# A three-helix minibinder against a Deinococcus DUF2384 protein

The target was a DUF2384 domain-containing protein from an unclassified Deinococcus, and the sequence used may be just one domain of it. The site was mostly helical, with hydrophobic side chains bordered by charged residues and loops.

Target sequence: MTTQHQPSSRTYTPPQIPSRPAGALTLGLSATSTRDLHEAIGRGLPTQAIKAFAETLQLTLQRMLELLDLNEGTYHANRRQGGVIKSGLVNRHLIDMARATEAARSYFGDLPAAQRWLTTPSATFDGKTPLEYARYPGGTEYVTTILARLEHGVYT

Starting binder, 65 residues: DELLELLKERIKNAKSPDEYAIFMIMLSVYESLKRGDGDDTEEEKEAQIKTIKQLIELIDEINQQ

A model of the two together, with the target as the first chain:
């Protein structure tokens, strides 16, 4: 019987999730897959995703809303009216940020190290953090490309 | 916990980076809701769990055609 409790972080921290697409940092997307998921994204992610993701990256709710370009009033209205993020763009940004986060976690093997990298500005990302950069068009692919270069020792 | 194990299975078998990310987000939400520490009412929490289940069903339908 697995009995878990703090401080081993086994009962109330997220369980270890397999990195299914290990080495799939540049995984190509089929047009069919992209189209199908647009319908699911249009239904909307739970509003709690914003808070849960902010907690994972040790960001304030306010900072997370800024990254998502989501008005705080709209966020709270979505929470109270069904608990679904209504903006397709916000849902897309969350997915992109999650992809970048997982790629960083896979590279560093350590969530705290990934968090620090994701939230540290650098010239490689035009003075932005990788997390900020991931929300631009093509930004997630650039973030994952940089991580792939680091893994293979190409980036200096 | 049936939903937790379902999400873990879907993550393991995800067919694209976006699908993987969506299931990972839903797992994070579910874990956050289980902690029960926040401003949400019980009705708000139940709505979000319902949303998770509906998204899983929709993605499953998409994958089955």
């Amino acid at each position: 019987m697995t009995t878990q409790h703090q401080p081993s972080s086994r009962t109330y921290t997220p369980p270890q999730i397999p990195s299914r697409p290990a080495g799939a940092l540049t995984l190509g997307l089929s047009a069919t897959s992209t189209r199908d998921l647009h319908e699911a994204i249009g239904r909307g992610l739970p509003t709690q995703a914003i808070k849960a993701f902010a907690e994972t990256l040790q960001l304030t709710l306010q900072r997370m809303l800024e990254l998502l370009d989501l008005n705080e009033g709209t966020y709270h209205a979505n929470r109270r009216q069904g608990g679904v993020i209504k903006s397709g763009l916000v849902n897309r940004h969350l997915i992109d940020m999650a992809r970048a986060t997982e790629a960083a976690r896979s590279y560093f093997g350590d969530l705290p190290a990934a968090q620090r990298w994701l939230t540290t500005p650098s010239a490689t990302f035009d003075g932005k953090t990788p997390l900020e950069y991931a929300r631009y068009p093509g930004g997630t692919e650039y973030v994952t490309t940089i991580l792939a270069r680091l893994e293979h020792g190409v980036y200096t | 916990d049936e939903l937790l194990e379902l999400l873990k299975e879907r993550i393991k078998n995800a067919k694209s980076p976006d699908e993987y990310a969506i299931f990972m987000i839903m797992l994070s939400v579910y874990e956050s809701l289980k902690r029960g520490d926040g401003d949400d009412t019980e009705e708000e929490k139940e709505a979000q769990i319902k949303t998770i289940k509906q998204l899983i069903e929709l993605i499953d339908e998409i994958n089955q055609q």

All structures and binding effects here came from computation, not experiment. Each step made two swaps in the binder and was compared with the running best.

## The face of helix 2

Step 1 changed aspartate 18 to tyrosine and tyrosine 20 to asparagine, and was predicted to bind more loosely. Binder Asp18 had formed salt bridges with target Arg92 and Arg99; tyrosine offered hydrogen bonds and packing, but no charge. Binder Asn20 hardly reached target Glu102, which Tyr20 had hydrogen-bonded. Either loss could have mattered, and both swaps were dropped.

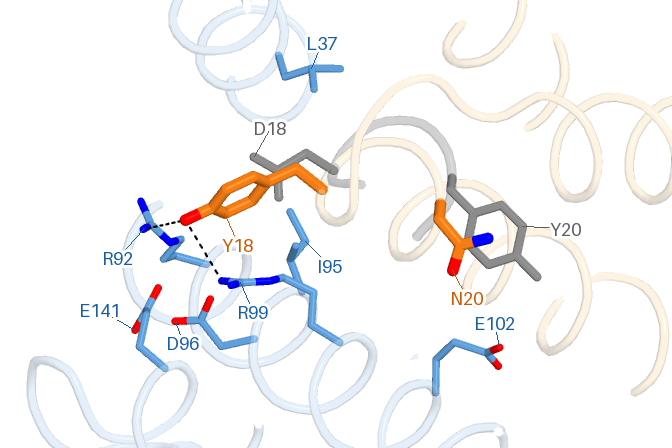
Aspartate 18 to tyrosine and tyrosine 20 to asparagine near target Arg92, Arg99 and Glu102, with old side chains gray, new ones orange and target residues blue. Each close-up shows one of several predicted models, with close polar atoms joined by dashes; a bond that most other predictions lack is treated as absent in the text.

Step 2, serine 28 to leucine with valine 29 to alanine, was stabilizing for binding in the model. Binder Ser28 had only grazed the target, whereas leucine packed against target Pro15. Binder Ala29 gave up target Pro46 but kept Gln48 and Ala49. A larger hydrophobic group beside a smaller one may have seated the helix better. This became the running best.

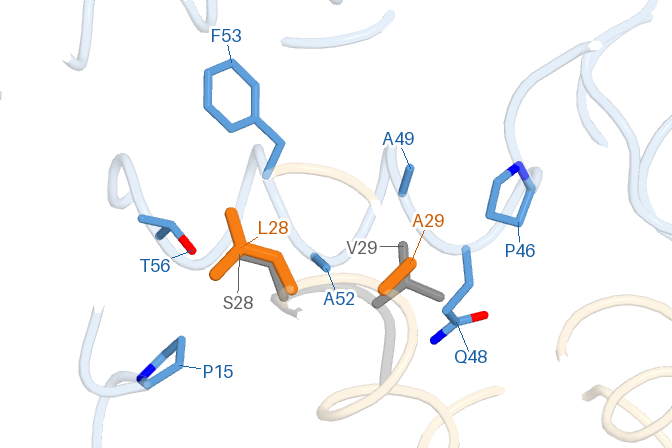
Serine 28 to leucine and valine 29 to alanine, with target Pro15, Pro46, Gln48 and Ala49.

In step 3, alanine 21 to glycine and leucine 27 to methionine were predicted to leave binding about unchanged. Binder Gly21 lost most of alanine's contact with target Ala98, while Met27 reached target Ile17. Small effects may have cancelled, and neither swap was kept.

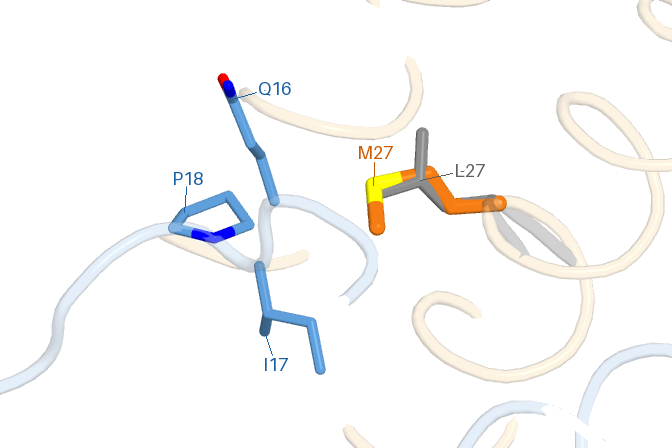
Leucine 27 to methionine beside target Gln16, Ile17 and Pro18.

## Hydrophobic contacts along helices 2 and 3

Isoleucine 59 to valine and isoleucine 62 to leucine, in step 4, reduced predicted affinity. Binder Ile59 had packed against target Leu37 and Ala40, but valine only brushed Ala40. Binder residue 62 shifted from target Asp36 and Leu37 to Ala40. Uncovering Leu37 at this end of helix 3 was a plausible cost, and the pair was discarded.

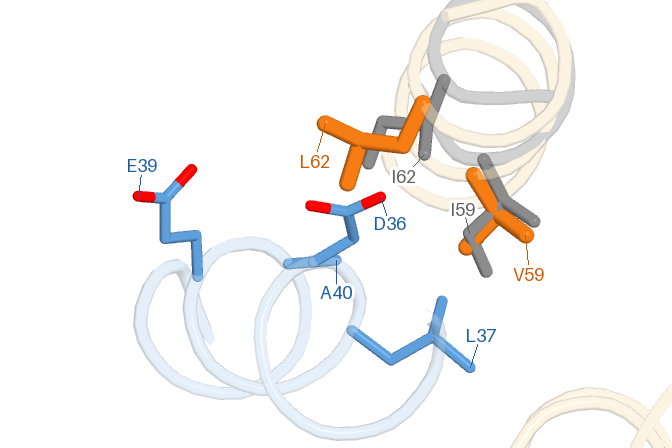
Isoleucine 59 to valine and isoleucine 62 to leucine near target Asp36, Leu37 and Ala40.

Step 5, isoleucine 25 to valine with leucine 28 to tyrosine, produced looser modelled binding. Binder Ile25 had sat among target Leu45, Ala49, Leu94, Ile95 and Ala98, and valine lost both alanines. Binder Tyr28 added packing on target Ile17, Phe53 and Thr56 and a hydrogen bond to Glu102. An underfilled pocket or an awkward ring may have outweighed those gains. Neither swap was kept.

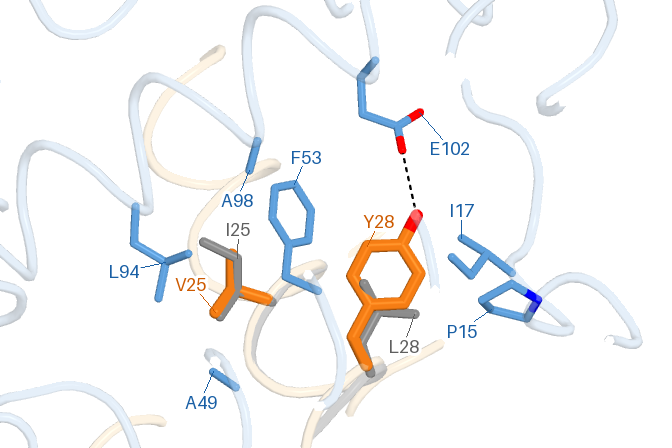
Isoleucine 25 to valine and leucine 28 to tyrosine, with target Ile17, Ala49, Phe53, Ala98 and Glu102.

Step 6 swapped glutamate 19 to methionine and leucine 58 to valine, and was computed to destabilize binding. Binder Met19 gained packing on target Leu37, and Val58 still met target Ala40, but neighbouring binder Leu55 and Ile59 lost contacts. Valine, short and poorly suited to helices, may have unsettled that stretch. The running best stood.

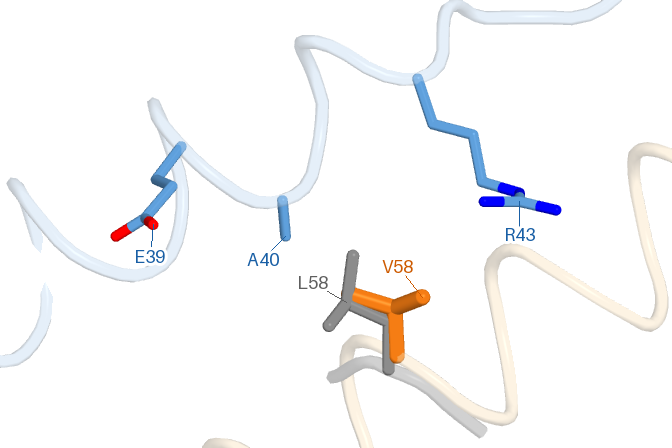
Leucine 58 to valine facing target Glu39, Ala40 and Arg43.

In step 7, lysine 8 to leucine and proline 17 to tyrosine were predicted to weaken binding. Binder Leu8 packed on target Pro18. Binder Pro17 had rested on target Arg99, while tyrosine reached Arg20, Leu25 and Glu102 instead. The added contacts did not explain the result, though proline may have suited the start of helix 2. Both swaps were dropped.

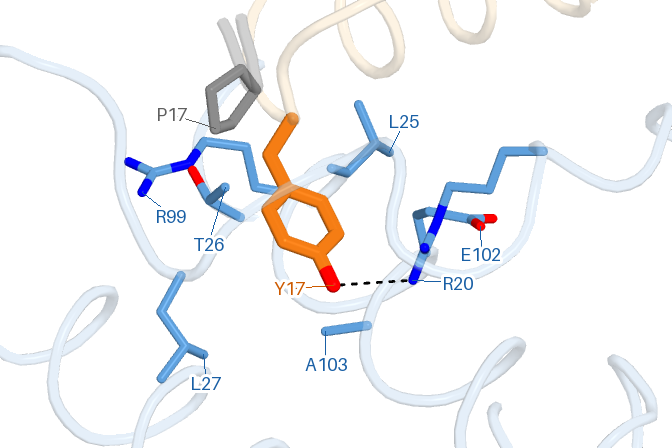
Proline 17 to tyrosine among target Arg20, Leu25, Arg99 and Glu102.

Step 8, alanine 29 to valine with leucine 58 to glutamate, lowered predicted affinity. Binder Val29 touched the same target residues as alanine, but nearby Ser32 lost packing, hinting at crowding. Binder Glu58 traded packing on target Ala40 for a salt bridge with Arg43, perhaps a poor exchange where water competes for charges. The pair was not kept.

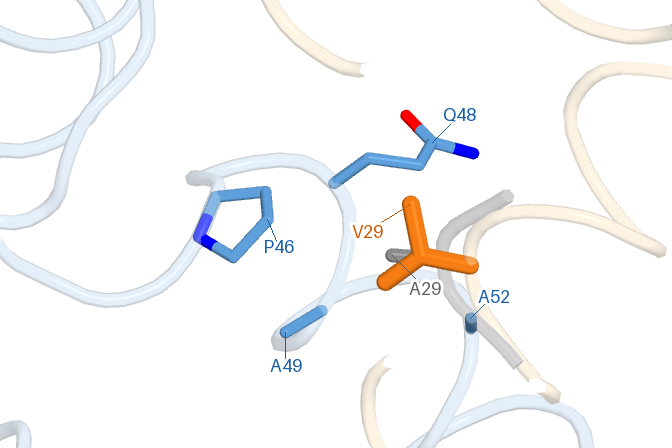
Alanine 29 to valine beside target Pro46, Gln48, Ala49 and Ala52.

Glutamate 31 to aspartate and leucine 58 to methionine gave roughly equivalent modelled binding in step 9. Binder Asp31 touched target Pro15, and Met58 kept target Ala40 while extending to Glu39 and Arg43. Methionine apparently preserved leucine's hydrophobic role. The running best was retained.

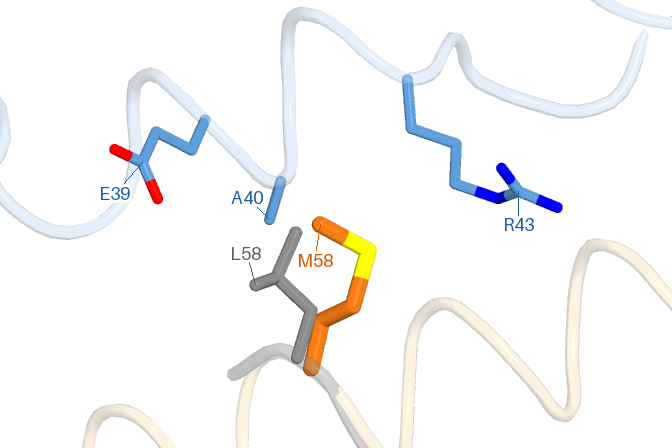
Leucine 58 to methionine against target Glu39, Ala40 and Arg43.

Step 10, methionine 24 to arginine with alanine 29 to glutamine, was strongly destabilizing in the prediction. Binder Met24 had packed on target Ala98, and Ala29 on target Gln48 and Ala49. The variant could not be placed reliably, so its contacts were unknown. Long polar side chains probably suited this close-packed face poorly, though neither could be blamed alone. Both were discarded.

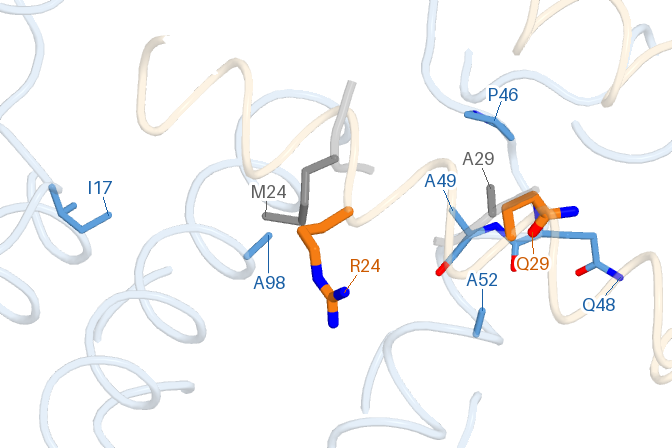
Methionine 24 to arginine and alanine 29 to glutamine, with target Ile17, Gln48, Ala49 and Ala98.

In step 11, isoleucine 25 to leucine and glutamine 64 to alanine were predicted to strengthen binding. Binder Leu25 exchanged target Ala49 for Phe53 while keeping the rest of the pocket, and binder Leu28 also met Phe53. Binder residue 64 had no lasting target contact in either form, so leucine's shape was the likelier cause, though it was not tested alone. This became the running best.

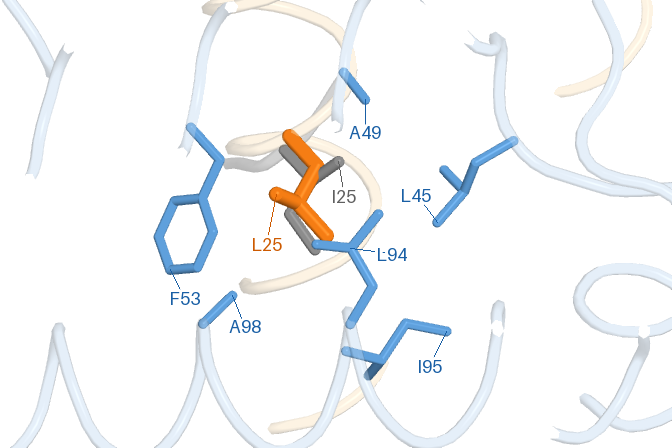
Isoleucine 25 to leucine among target Leu45, Phe53, Leu94, Ile95 and Ala98.

## The polar rim and the binder's loops

Step 12, tyrosine 20 to lysine with glutamate 57 to alanine, was about neutral for predicted affinity. Binder Tyr20 had hydrogen-bonded to target Glu102, Arg105 and the Pro18 backbone. Lysine replaced these with a salt bridge to Glu102, suggesting that reaching this glutamate mattered more than having a ring. Binder residue 57 stayed off the interface. Neither swap was kept.

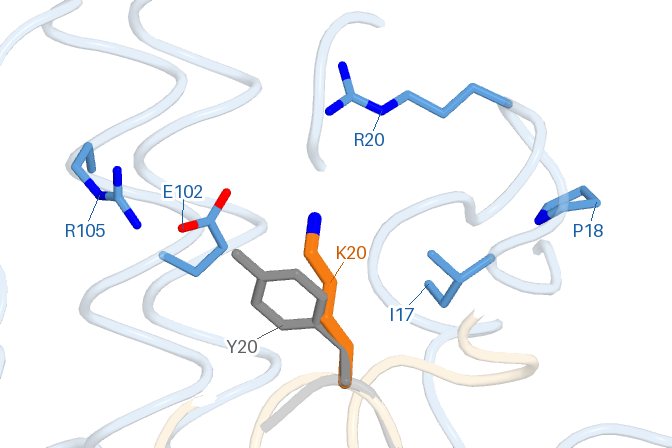
Tyrosine 20 to lysine near target Pro18, Arg20, Glu102 and Arg105.

Step 13 changed glutamate 19 to glutamine and aspartate 40 to leucine, with much the same computed binding. Binder Gln19 packed on target Leu37, and Leu40 lay against target Arg79 in place of a salt bridge. That bridge seemed dispensable, perhaps because binder Glu44 also paired with Arg79. The running best stood.

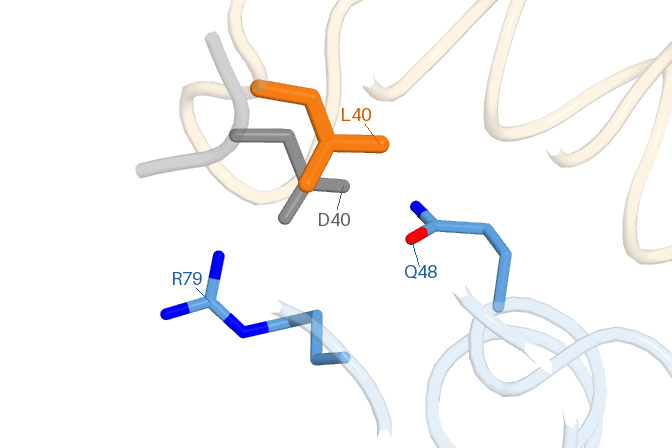
Aspartate 40 to leucine beside target Gln48 and Arg79.

Aspartate 18 to glutamate and glutamate 31 to lysine, in step 14, were close to neutral in the model. Binder Glu18 moved to target Thr34 and Leu37, losing the bridges to Arg92 and Arg99 but escaping the like charge of Asp96. Binder residue 31 made no steady contact. The bridges were thus not essential, which shifted suspicion in step 1 toward Asn20 or the bulk of Tyr18. Neither swap was kept.

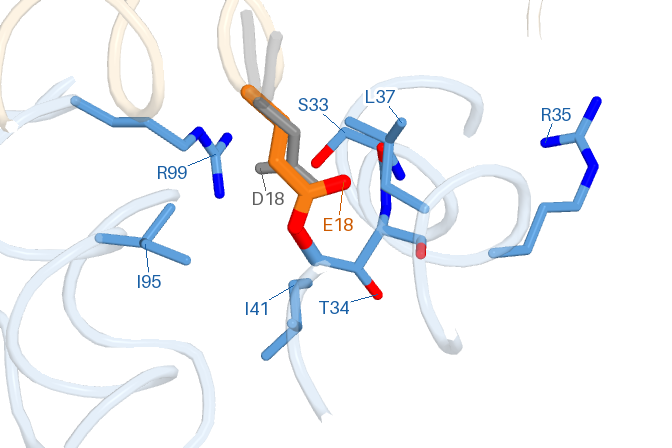
Aspartate 18 to glutamate, with target Thr34, Leu37, Ile95 and Arg99.

In step 15, serine 16 to leucine and isoleucine 52 to valine were predicted to make little difference. Binder residue 16, in a loop, lost target Ser33, and Val52 drew back from target Pro46. Both contacts appeared minor, and the running best was unchanged.

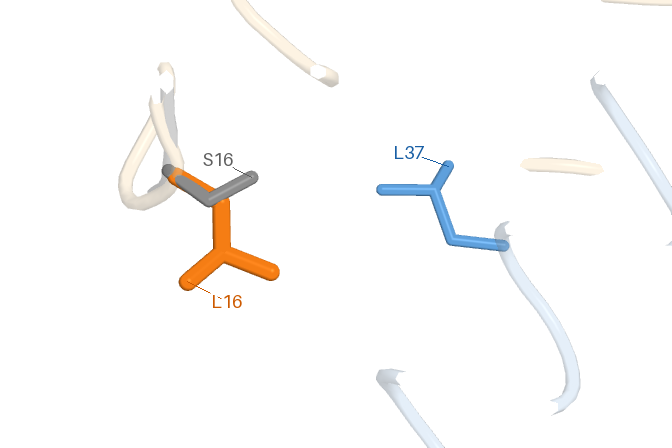
Serine 16 to leucine near target Leu37, with the old binder overlaid on the new pose.

## The middle of the interface

Step 16, leucine 28 to proline with isoleucine 59 to valine, reduced predicted affinity. Binder Pro28 lost leucine's packing on target Ile17 and Phe53, and proline tends to distort the middle of a helix. Binder Val59 moved from target Ala40 to Leu37. Either could have contributed, and both were dropped.

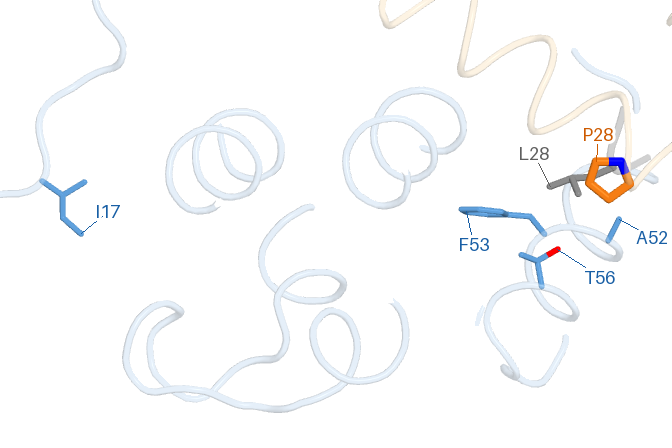
Leucine 28 to proline, with target Ile17, Ala52, Phe53 and Thr56.

Step 17 swapped aspartate 40 to glutamate and glutamine 48 to phenylalanine, giving about equal modelled binding. Binder Glu40 left target Arg79 for target Gln48. Binder Phe48 lost glutamine's hydrogen bonds to target Thr47 and Gln48, yet still packed on target Pro46 and Gln48. The ring's packing may have compensated. Neither swap was carried forward.

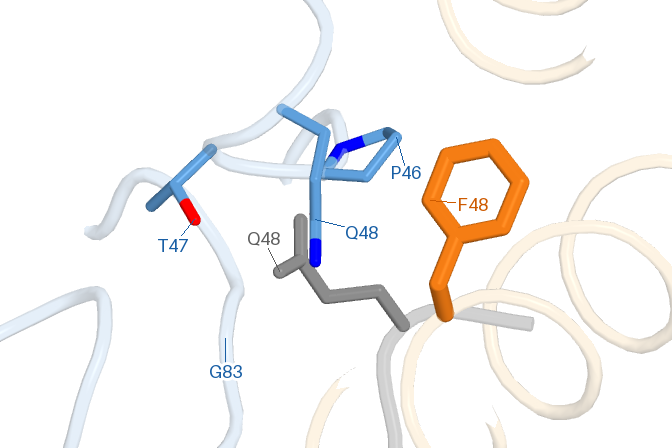
Glutamine 48 to phenylalanine against target Pro46, Thr47, Gln48 and Gly83.

Step 18, leucine 25 to phenylalanine with glutamine 48 to glycine, was predicted to destabilize binding. Binder Phe25 kept the pocket contacts and added target Ala49, while Gly48 gave up the hydrogen bonds and nearly all packing. Glycine, which also weakens helices, was the more obvious suspect, though the ring may have crowded the pocket. Both were discarded.

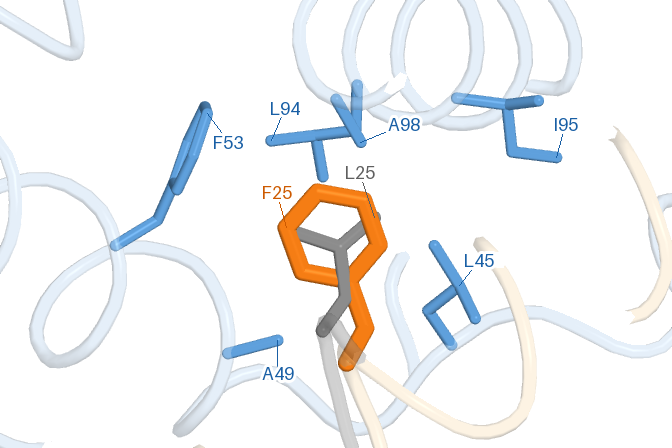
Leucine 25 to phenylalanine among target Leu45, Ala49, Phe53, Leu94, Ile95 and Ala98.

## What the target wants from a binder

The best design came from step 11, combining serine 28 to leucine, valine 29 to alanine, isoleucine 25 to leucine and glutamine 64 to alanine. It was predicted to bind better than the start, with a confidently modelled interface.

Final sequence: DELLELLKERIKNAKSPDEYAIFMLMLLAYESLKRGDGDDTEEEKEAQIKTIKQLIELIDEINAQ

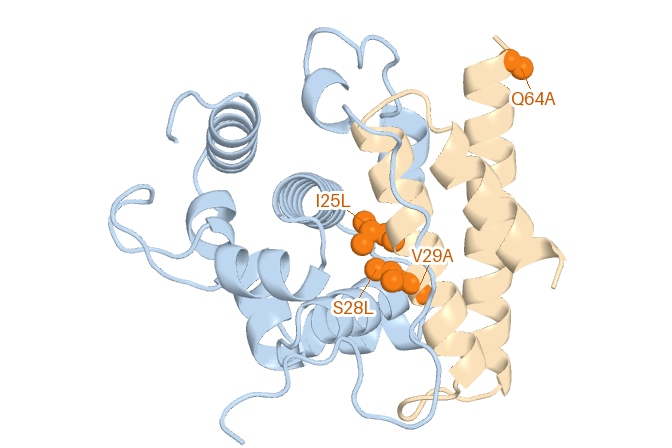
The final complex, with the target pale blue, the binder pale orange and side chains that differ from the start as orange spheres.

Because swaps came in pairs, preferences at single positions remained inferences. The predictions favored a hydrophobic face on binder helix 2: leucine at 25 in the pocket of target Leu45, Phe53, Leu94, Ile95 and Ala98, leucine at 28 against target Ile17 and Phe53, and a small alanine at 29. On helix 3, they favored leucine or methionine at 58 and isoleucine at 59 over target Ala40, and a substantial side chain at 48, either glutamine or phenylalanine. At the rim, tyrosine or lysine at binder position 20 served to reach target Glu102, while the salt bridges from binder positions 18 and 40 appeared optional.

The predictions weighed most heavily against long polar side chains at binder positions 24 and 29 together. They also disfavored variants with valine at 25, 58 or 59, tyrosine or proline at 28, or glycine at 48. Extra contacts from bulky rings did not by themselves improve predicted binding.